# Substitutions in a minibinder against Bacillus subtilis YlxG

The target is YlxG, an uncharacterized FlaA locus protein from Bacillus subtilis.

Target sequence: MTSISSEYKLPEKTNTVSTNNSSLGKDEFLKILMTQVQNQDPLNPIDDKEFISQMATFSSLEQMMNLNTTMTQFVENQDPFTTYVDWMGKEVSWTDGKSATDKTGTVSSVKHFKGNYYLVLDDGTEISPANVMSVGQSSK

Starting binder: MSDNQKKRRALMVRIAAKAIGEYEESIEKLKKIKKTSVNKEFIEKIIKLAEAIKENLKELKKEYS

Modelled complex:
């Protein structure tokens, strides 16, 4: 049983143990396992090697699916498109690195050009989202 | 092979197939994100990892088939 969790990603979300909505077939696997234990014949015991191997394999499958979810969510959280769409209509502050004063403007659209995203402000200024320092609700 | 062993192997194949499909969907989504991302090299590394895991899942599915 590979029950040793990986290095903590703190904080590890405390899932309520009573909340069970297994999309991976965990409940079905446990049912089959329970049936095998309850029906074990002392004269024909369960093949321990295959049983242990299958439990380890099931645990690995669960870990691989959890990894896929975590990797995809991490990249999606890094994906700027959804974030920039949410910024539409909001006031951003930015700097071009040359002025001592941050500039502000309201995002009117998101432009994609030659593989890069740009924020188009109400005054027509195009800025790189990488230069945005804050995002606030527009004062209207 | 006992009926319960057959059921466990069939369940493992079904879960592996589901995992493969979820990895395929994630890889396609990651490729779309890569096209528009400023972090293309990092996302490409994630895609390559996901593809390697998907291939391992295919071998696992084959083992229990």
């Amino acid at each position: 049983m590979t029950s040793i969790s990986s290095e903590y990603k703190l904080p590890e979300k405390t899932n309520t143990v009573s909340t069970n909505n297994s999309s991976l077939g965990k409940d079905e696997f446990l049912k089959i396992l329970m049936t095998q234990v309850q029906n074990q014949d002392p004269l024909n015991p369960i093949d321990d090697k295959e049983f242990i191997s299958q439990m380890a394999t099931f645990s690995s499958l669960e870990q691989m699916m959890n990894l896929n979810t975590t990797m995809t969510q991490f990249v999606e959280n890094q994906d700027p498109f959804t974030t920039y769409v949410d910024w539409m209509g909001k006031e951003v502050s930015w700097t071009d690195g040359k002025s001592a004063t941050d500039k502000t403007g309201t995002v009117s659209s998101v432009k994609h050009f030659k593989g890069n995203y740009y924020l188009v402000l109400d005054d027509g200024t195009e800025i790189s989202p990488a230069n945005v320092m804050s995002v606030g609700q527009s004062s209207k | 092979m006992s009926d319960n062993q057959k059921k466990r192997r069939a369940l493992m194949v079904r879960i592996a197939a589901k995992a493969i499909g979820e990895y395929e969907e994630s890889i396609e989504k990651l490729k779309k994100i890569k096209k528009t991302s400023v972090n293309k090299e990092f996302i490409e590394k994630i895609i390559k990892l996901a593809e390697a895991i998907k291939e391992n899942l295919k071998e696992l599915k084959k083992e229990y088939s």

All structures and binding changes here are computational predictions, not measurements.

## Trial 1: leucine in place of Met12

Met12, on the binder's first helix, rests against target Phe29, Gln54 and Phe58. Leucine here is predicted to be harmless, and the starting design remains the current lead. The new side chain keeps Gln54 and Phe58 but loses Phe29, so a shorter hydrophobic residue appears sufficient for this aromatic patch.

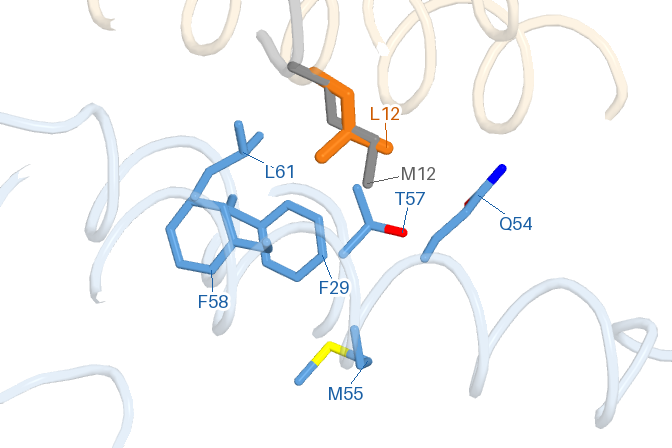
Leucine (orange) in place of Met12 (gray), with target residues including Phe29, Gln54 and Phe58 in blue. Here and below, any dashes link polar atoms that lie close in one sampled model; the text counts only contacts that most of the models share.

## Trial 2: phenylalanine in place of Asn4, alanine in place of Leu11

On the binder's first helix, Asn4 touches target Gln36, and Leu11 meets target Glu28, Phe29 and Ile32. The pair gives a slightly better predicted binder, which becomes the current lead. Phe4 covers target Thr35 as well as Gln36, while Ala11 retains only Glu28. The broad ring may outweigh the lost leucine packing, but neither substitution is tested alone.

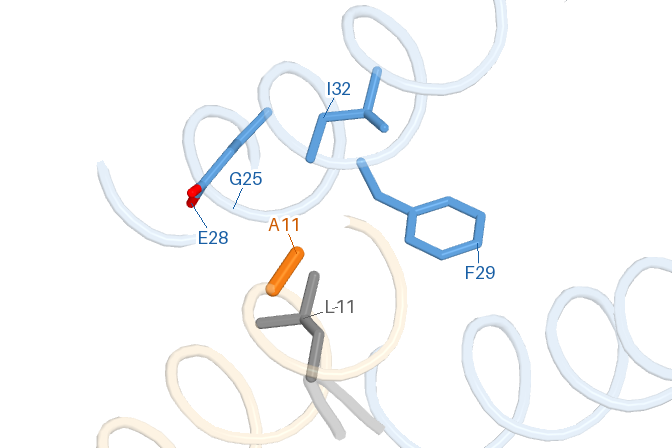
Alanine in place of Leu11, beside target Glu28, Phe29 and Ile32.

## Trial 3: glycine in place of Phe42, phenylalanine in place of Leu57

Both positions lie on the binder's second helix, Phe42 against target Phe74 and Leu57 against target Met64. The predicted effect is negative, and neither substitution is kept. Gly42 makes no stable contact, while Phe57 reaches target Leu61 and Met64. Binder Ile15 loses its own contact with Leu61, so crowding by the new ring is one possible cause.

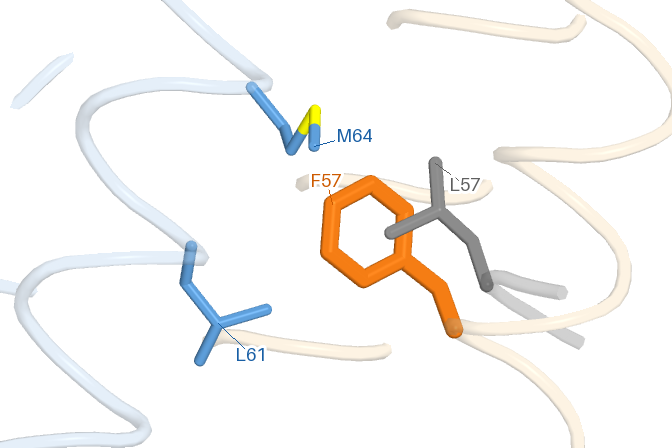
Phenylalanine in place of Leu57, with target Leu61 and Met64.

## Trial 4: glutamine in place of Phe4, asparagine in place of Ala11

Binder Phe4 lies over target Thr35 and Gln36, and binder Ala11 touches target Glu28. By the model, this variant is far less likely to bind, and it is dropped. It has no reliable placement on the target, so its contacts cannot be read. Amides are costly to bury without hydrogen-bond partners, which might contribute, although the starting design accommodates asparagine at position 4.

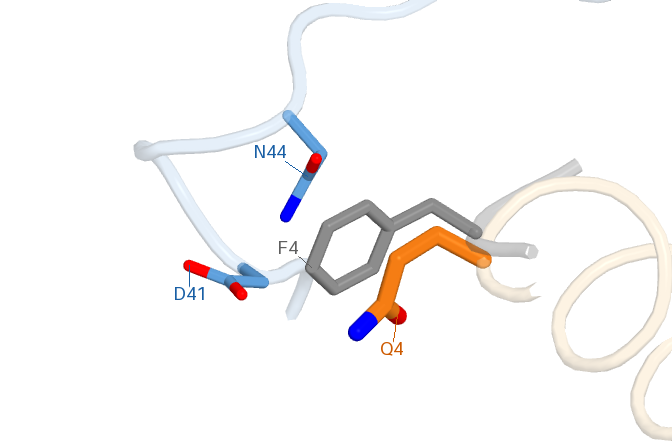
Glutamine in place of Phe4, with the old binder overlaid on the new pose and target Asp41 and Asn44 drawn.

## Trial 5: leucine in place of Ile53

Ile53, on the binder's second helix, contacts target Met64. Predicted binding is essentially unchanged, so the current lead stands. Leu53 adds target Leu67, while binder Ile46 loses target Met71. The two isomers seem to redistribute hydrophobic packing without improving it.

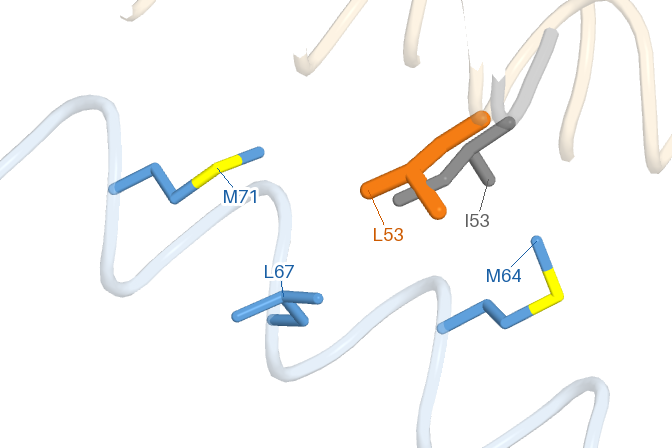
Leucine in place of Ile53, near target Met64, Leu67 and Met71.

## Trial 6: leucine in place of Phe4

The ring of binder Phe4 sits on target Thr35 and Gln36. With leucine, the design is predicted to bind more weakly, so phenylalanine stays. Leu4 touches the same two residues, though binder Lys7 loses target Ile32. A flat aromatic face probably covers this polar surface better than a smaller, branched side chain does.

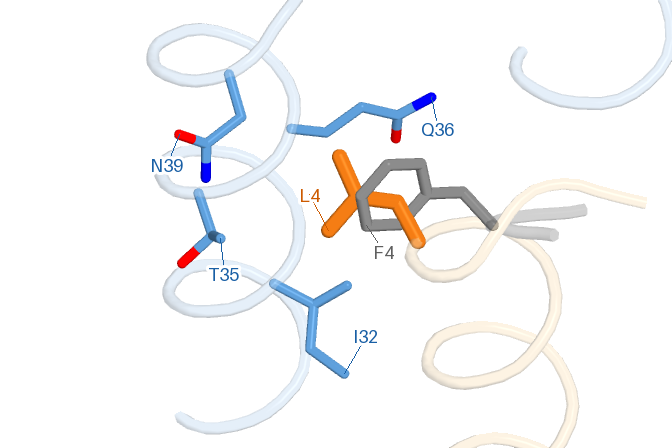
Leucine in place of Phe4, near target Ile32, Thr35 and Gln36.

## Trial 7: glycine in place of Ala17 and Phe42, phenylalanine in place of Tyr23

On the binder's first helix, Ala17 has no lasting target contact, while Tyr23 lies against target Met64 and Asn68 and hydrogen-bonds to the Met64 backbone. Binder Phe42 meets target Phe74. Together the substitutions are predicted to be harmless, and the current lead is retained.

The binder shifts on the target. Phe23 keeps the packing without the hydrogen bond, and neither glycine makes steady contact. Losing Phe42 is tolerable here, which casts some suspicion on Phe57 in trial 3.

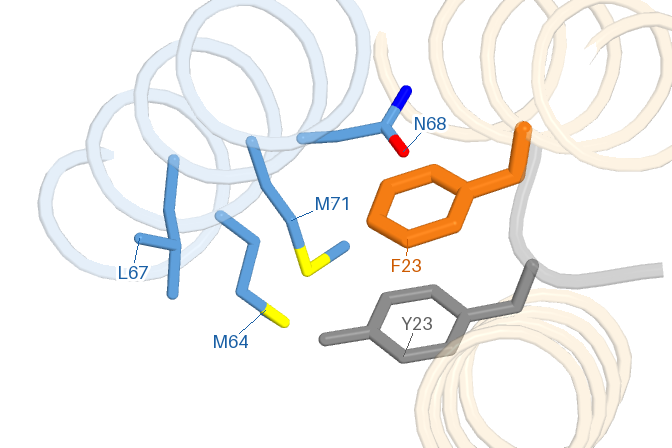
Phenylalanine in place of Tyr23, beside target Met64 and Asn68.

## Trial 8: asparagine in place of Gln5, leucine in place of Met12, tyrosine in place of Leu30

Along the current lead's first helix, Gln5 hydrogen-bonds to target Asp48, Met12 touches target Phe29, Thr57 and Phe58, and Leu30 touches target Val75. The combination is predicted to bind more tightly and becomes the current lead.

Tyr30 spans target Met71, Thr72 and Val75, hydrogen-bonding to both the side chain and backbone of Thr72. Asn5 touches target Glu50 and bonds to target Gln54, which Leu12 also reaches. Tyrosine's mix of broad packing and polar anchoring is a plausible cause, but its share is not isolated.

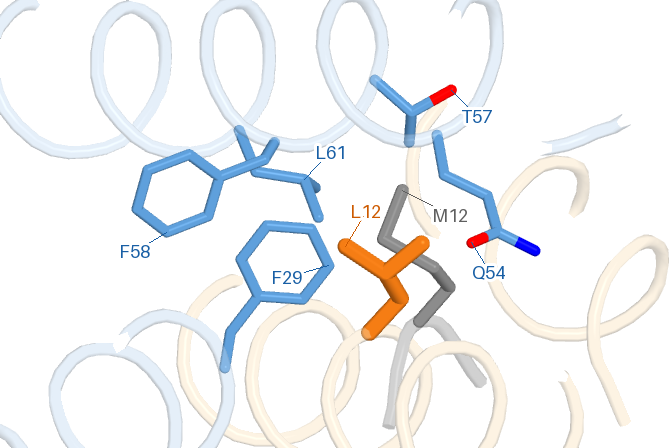
Leucine in place of Met12, among target Phe29, Gln54, Thr57 and Phe58.

## Trial 9: leucine in place of Phe4 and Lys7, tyrosine in place of Ile46

Binder Phe4 contacts target Thr35 and Gln36, nearby Lys7 contacts target Ile32, and second-helix Ile46 contacts target Met71 and Val75. The result is a poorer predicted binder and is set aside. Both leucines reach target Ile4, Leu4 trades target Thr35 for Asn44, and Tyr46 adds target Phe74. Removing the ring at position 4 could account for the decline, as in trial 6.

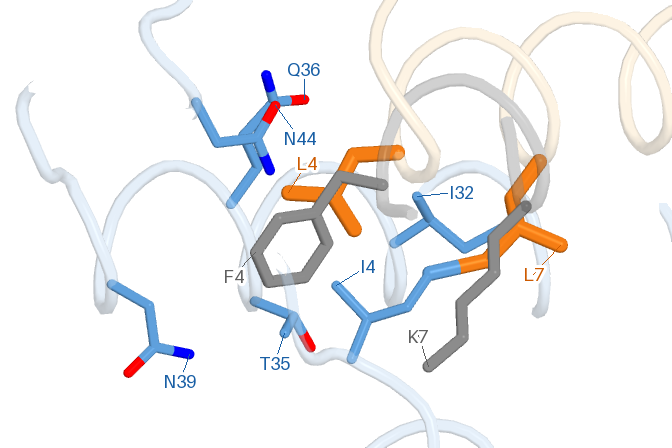
Leucine in place of both Phe4 and Lys7, with target Ile4, Ile32, Gln36 and Asn44.

## Trial 10: methionine in place of Ala16

Ala16, midway along the binder's first helix, touches target Leu61. The predicted effect is neutral, and alanine stays. Met16 also touches only Leu61, so its extra length apparently finds no further surface to cover.

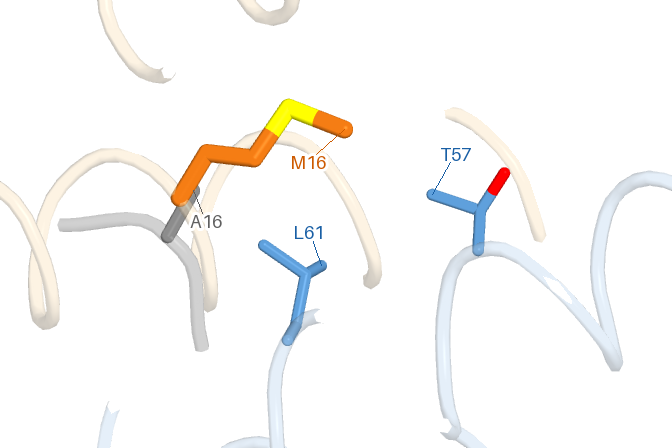
Methionine in place of Ala16, near target Thr57 and Leu61.

## Trial 11: glutamine in place of Tyr23

Binder Tyr23 now lies across target Met64, Asn68 and Met71, bonding to the backbones of the first two. Glutamine is predicted to be slightly harmful and is not adopted. It touches only Asn68 and makes neither bond. A slim polar side chain probably cannot replace a ring between two methionines.

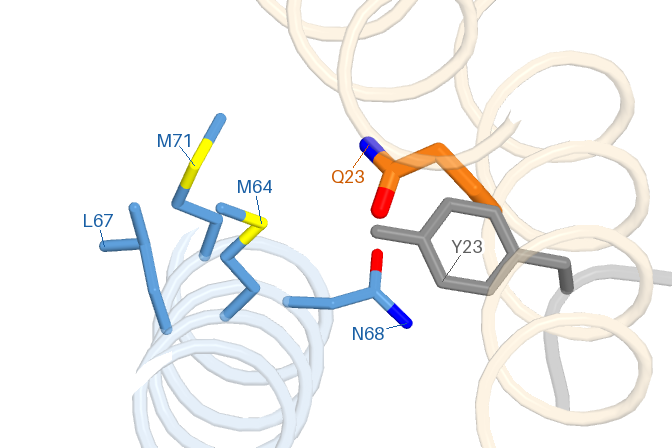
Glutamine in place of Tyr23, with target Met64, Asn68 and Met71.

## Trial 12: serine in place of Arg8

Arg8, on the binder's first helix, leans on target Phe29 and Gln54 and hydrogen-bonds to target Gln36 and Gln54. The model finds the variant about as likely to bind, leaving the current lead in place. Ser8 keeps the Phe29 contact and the Gln54 bond, while binder Phe4 gains target Ile32 and Leu33, perhaps offsetting the lost bulk.

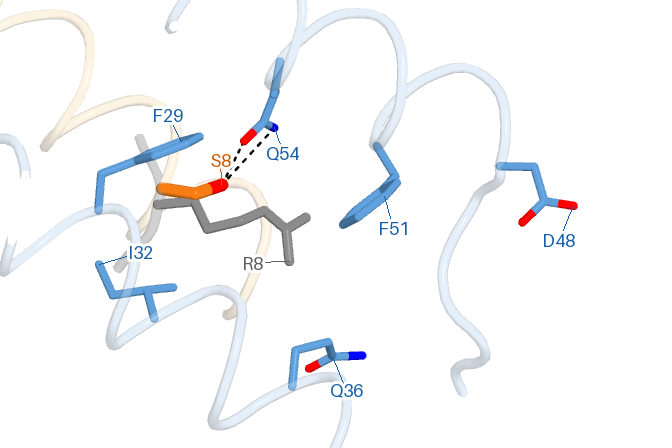
Serine in place of Arg8, near target Phe29, Gln36 and Gln54.

## Trial 13: leucine in place of Lys7, phenylalanine in place of Tyr23

Binder Lys7 touches target Ile32, and binder Tyr23 covers target Met64, Asn68 and Met71. Predicted binding holds steady, and neither substitution is carried forward. Leu7 still meets Ile32, suggesting that this contact needs a carbon chain more than a charge. Phe23 gives up Met71 and the backbone bonds at little apparent cost.

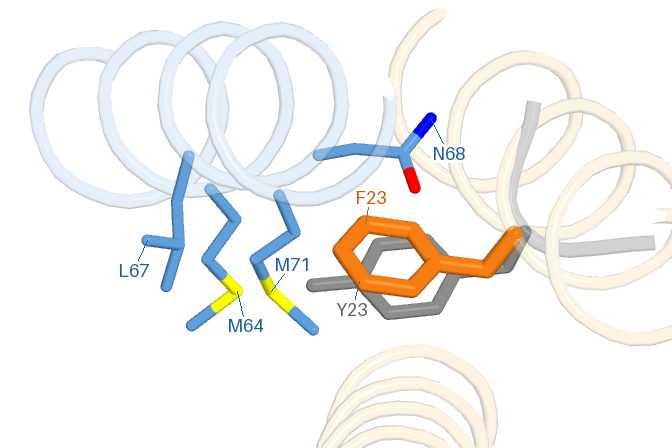
Phenylalanine in place of Tyr23, alongside target Met64, Asn68 and Met71.

## Trial 14: asparagine in place of Arg9, tyrosine in place of Ile15, arginine in place of Ile33

On the binder's first helix, Arg9 forms a salt bridge with target Glu50. Ile15 touches target Gly25, Phe58 and Leu61, and Ile33 touches target Val75 and Glu76. The variant is an equivalent predicted binder, so the current lead continues.

Asn9 hydrogen-bonds to target Gln54, Tyr15 packs more widely and bonds to target Glu62, and Arg33 pairs with target Asp79. The salt bridges of binder Arg9 and Lys29 are lost, so gains and losses may cancel.

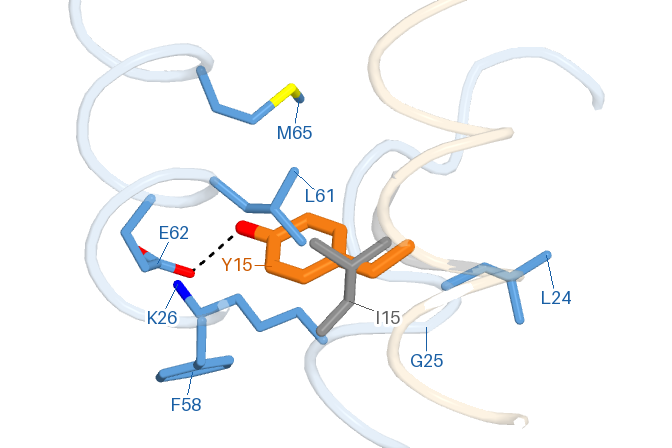
Tyrosine in place of Ile15, among target Lys26, Phe58, Leu61 and Glu62.

## Trial 15: phenylalanine in place of Tyr23

This substitution removes only the hydroxyl of binder Tyr23, a residue that bonds to the target backbone at Met64 and Asn68. On its own it is predicted to be harmless, and tyrosine remains. Phe23 still rests on both residues. Set beside trial 11, this suggests that the ring matters more than the hydrogen bonds.

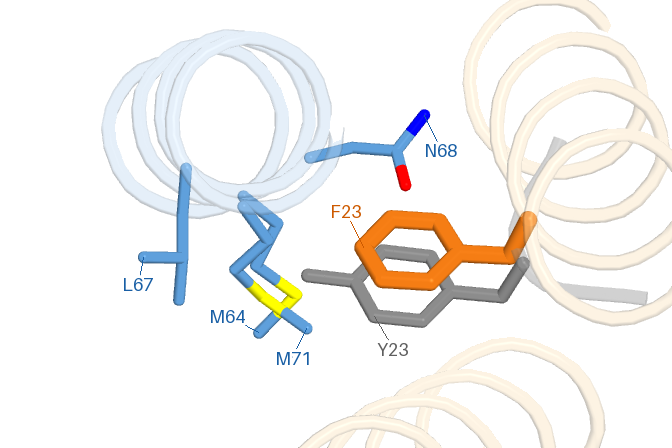
Phenylalanine in place of Tyr23, near target Met64, Leu67 and Asn68.

## Trial 16: glutamate in place of Lys18

Lys18, on the binder's first helix, contacts target Asn21, Ser22 and Met65. Reversing its charge is predicted to be slightly helpful, and the variant becomes the current lead. Glu18 only grazes target Ser23, Leu24 and Gly25, so the contacts do not explain the gain.

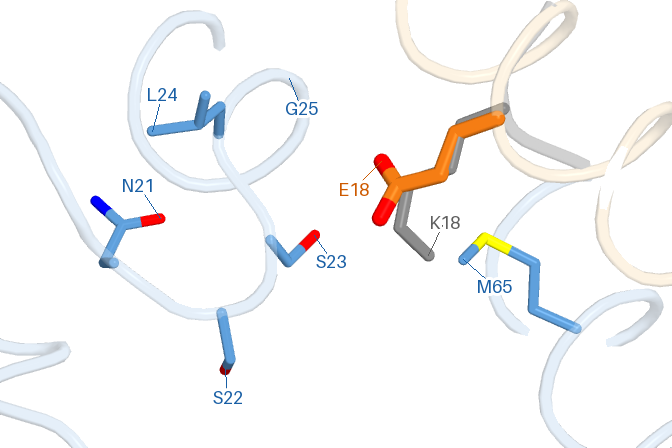
Glutamate in place of Lys18, beside target Asn21 through Gly25 and Met65.

## Trial 17: phenylalanine in place of Tyr23, isoleucine in place of Leu60

Binder Tyr23 spans target Met64, Asn68 and Met71, while second-helix Leu60 meets target Thr57 and Leu61. The model sees no clear difference, and the current lead stays. Phe23 again keeps Met64 and Asn68, and Ile60 keeps only Leu61. Preserving that hydrophobic contact may be enough at position 60.

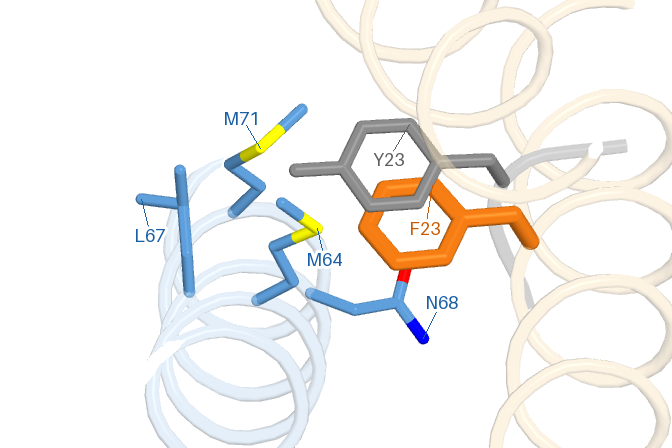
Phenylalanine in place of Tyr23, with target Met64, Leu67, Asn68 and Met71.

## Trial 18: tyrosine in place of Phe4, proline in place of Val38, leucine in place of Phe42

Binder Phe4 covers target Thr35 and Gln36, Val38 in the binder's loop has no persistent contact, and binder Phe42 touches target Phe74 and Gln78. The predicted effect is negligible, so none is adopted. Tyr4 keeps the packing and adds a hydrogen bond to target Asn39, Pro38 meets target Tyr84, and Leu42 retains Phe74. This fits a preference for an aromatic ring at position 4.

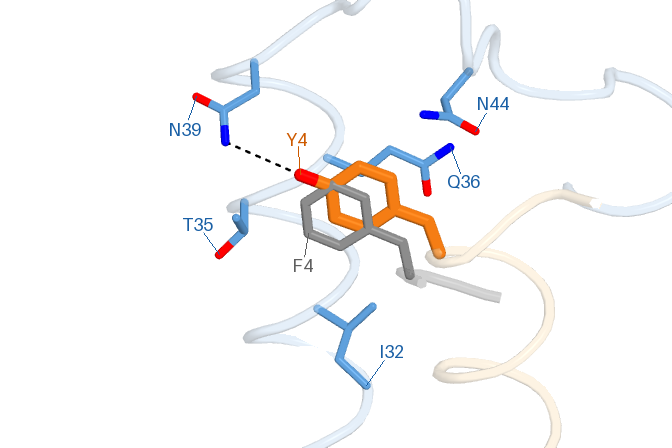
Tyrosine in place of Phe4, near target Thr35, Gln36 and Asn39.

## The final design and what YlxG favors

The best design is the current lead from trial 16: MSDFNKKRRAALVRIAAEAIGEYEESIEKYKKIKKTSVNKEFIEKIIKLAEAIKENLKELKKEYS

It carries Phe4, Asn5, Ala11, Leu12, Glu18 and Tyr30. It is a far better predicted binder than the starting design, with moderate confidence in the modelled interface.

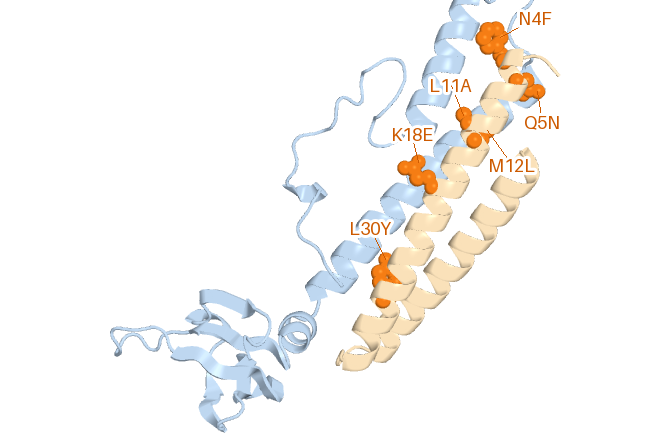
The final complex, with the target pale blue, the binder pale orange and side chains that differ from the start as orange spheres.

The predictions favor aromatic rings spaced along the binder's first helix. Position 4 suits phenylalanine or tyrosine over target Thr35 and Gln36, and position 23 takes either ring against target Met64 and Asn68. Tyrosine at 30, bonded to target Thr72, is also favored, though only tested in combination.

Hydrophobic residues fill much of the remaining interface. Binder Leu12 and Ile15 cover the patch around target Phe58, while second-helix leucines and isoleucines at 46, 49, 53, 57 and 60 follow target Met71, Met64 and Leu61. Binder positions 5 and 8 supply hydrogen bonds to target Gln54, and glutamate is slightly preferred to lysine at 18.

The predictions argue against leucine at 4 and, mildly, glutamine at 23. They also disfavor glycine at 42 paired with phenylalanine at 57 and, above all, glutamine at 4 paired with asparagine at 11. Larger side chains or extra contacts do not by themselves improve predicted binding.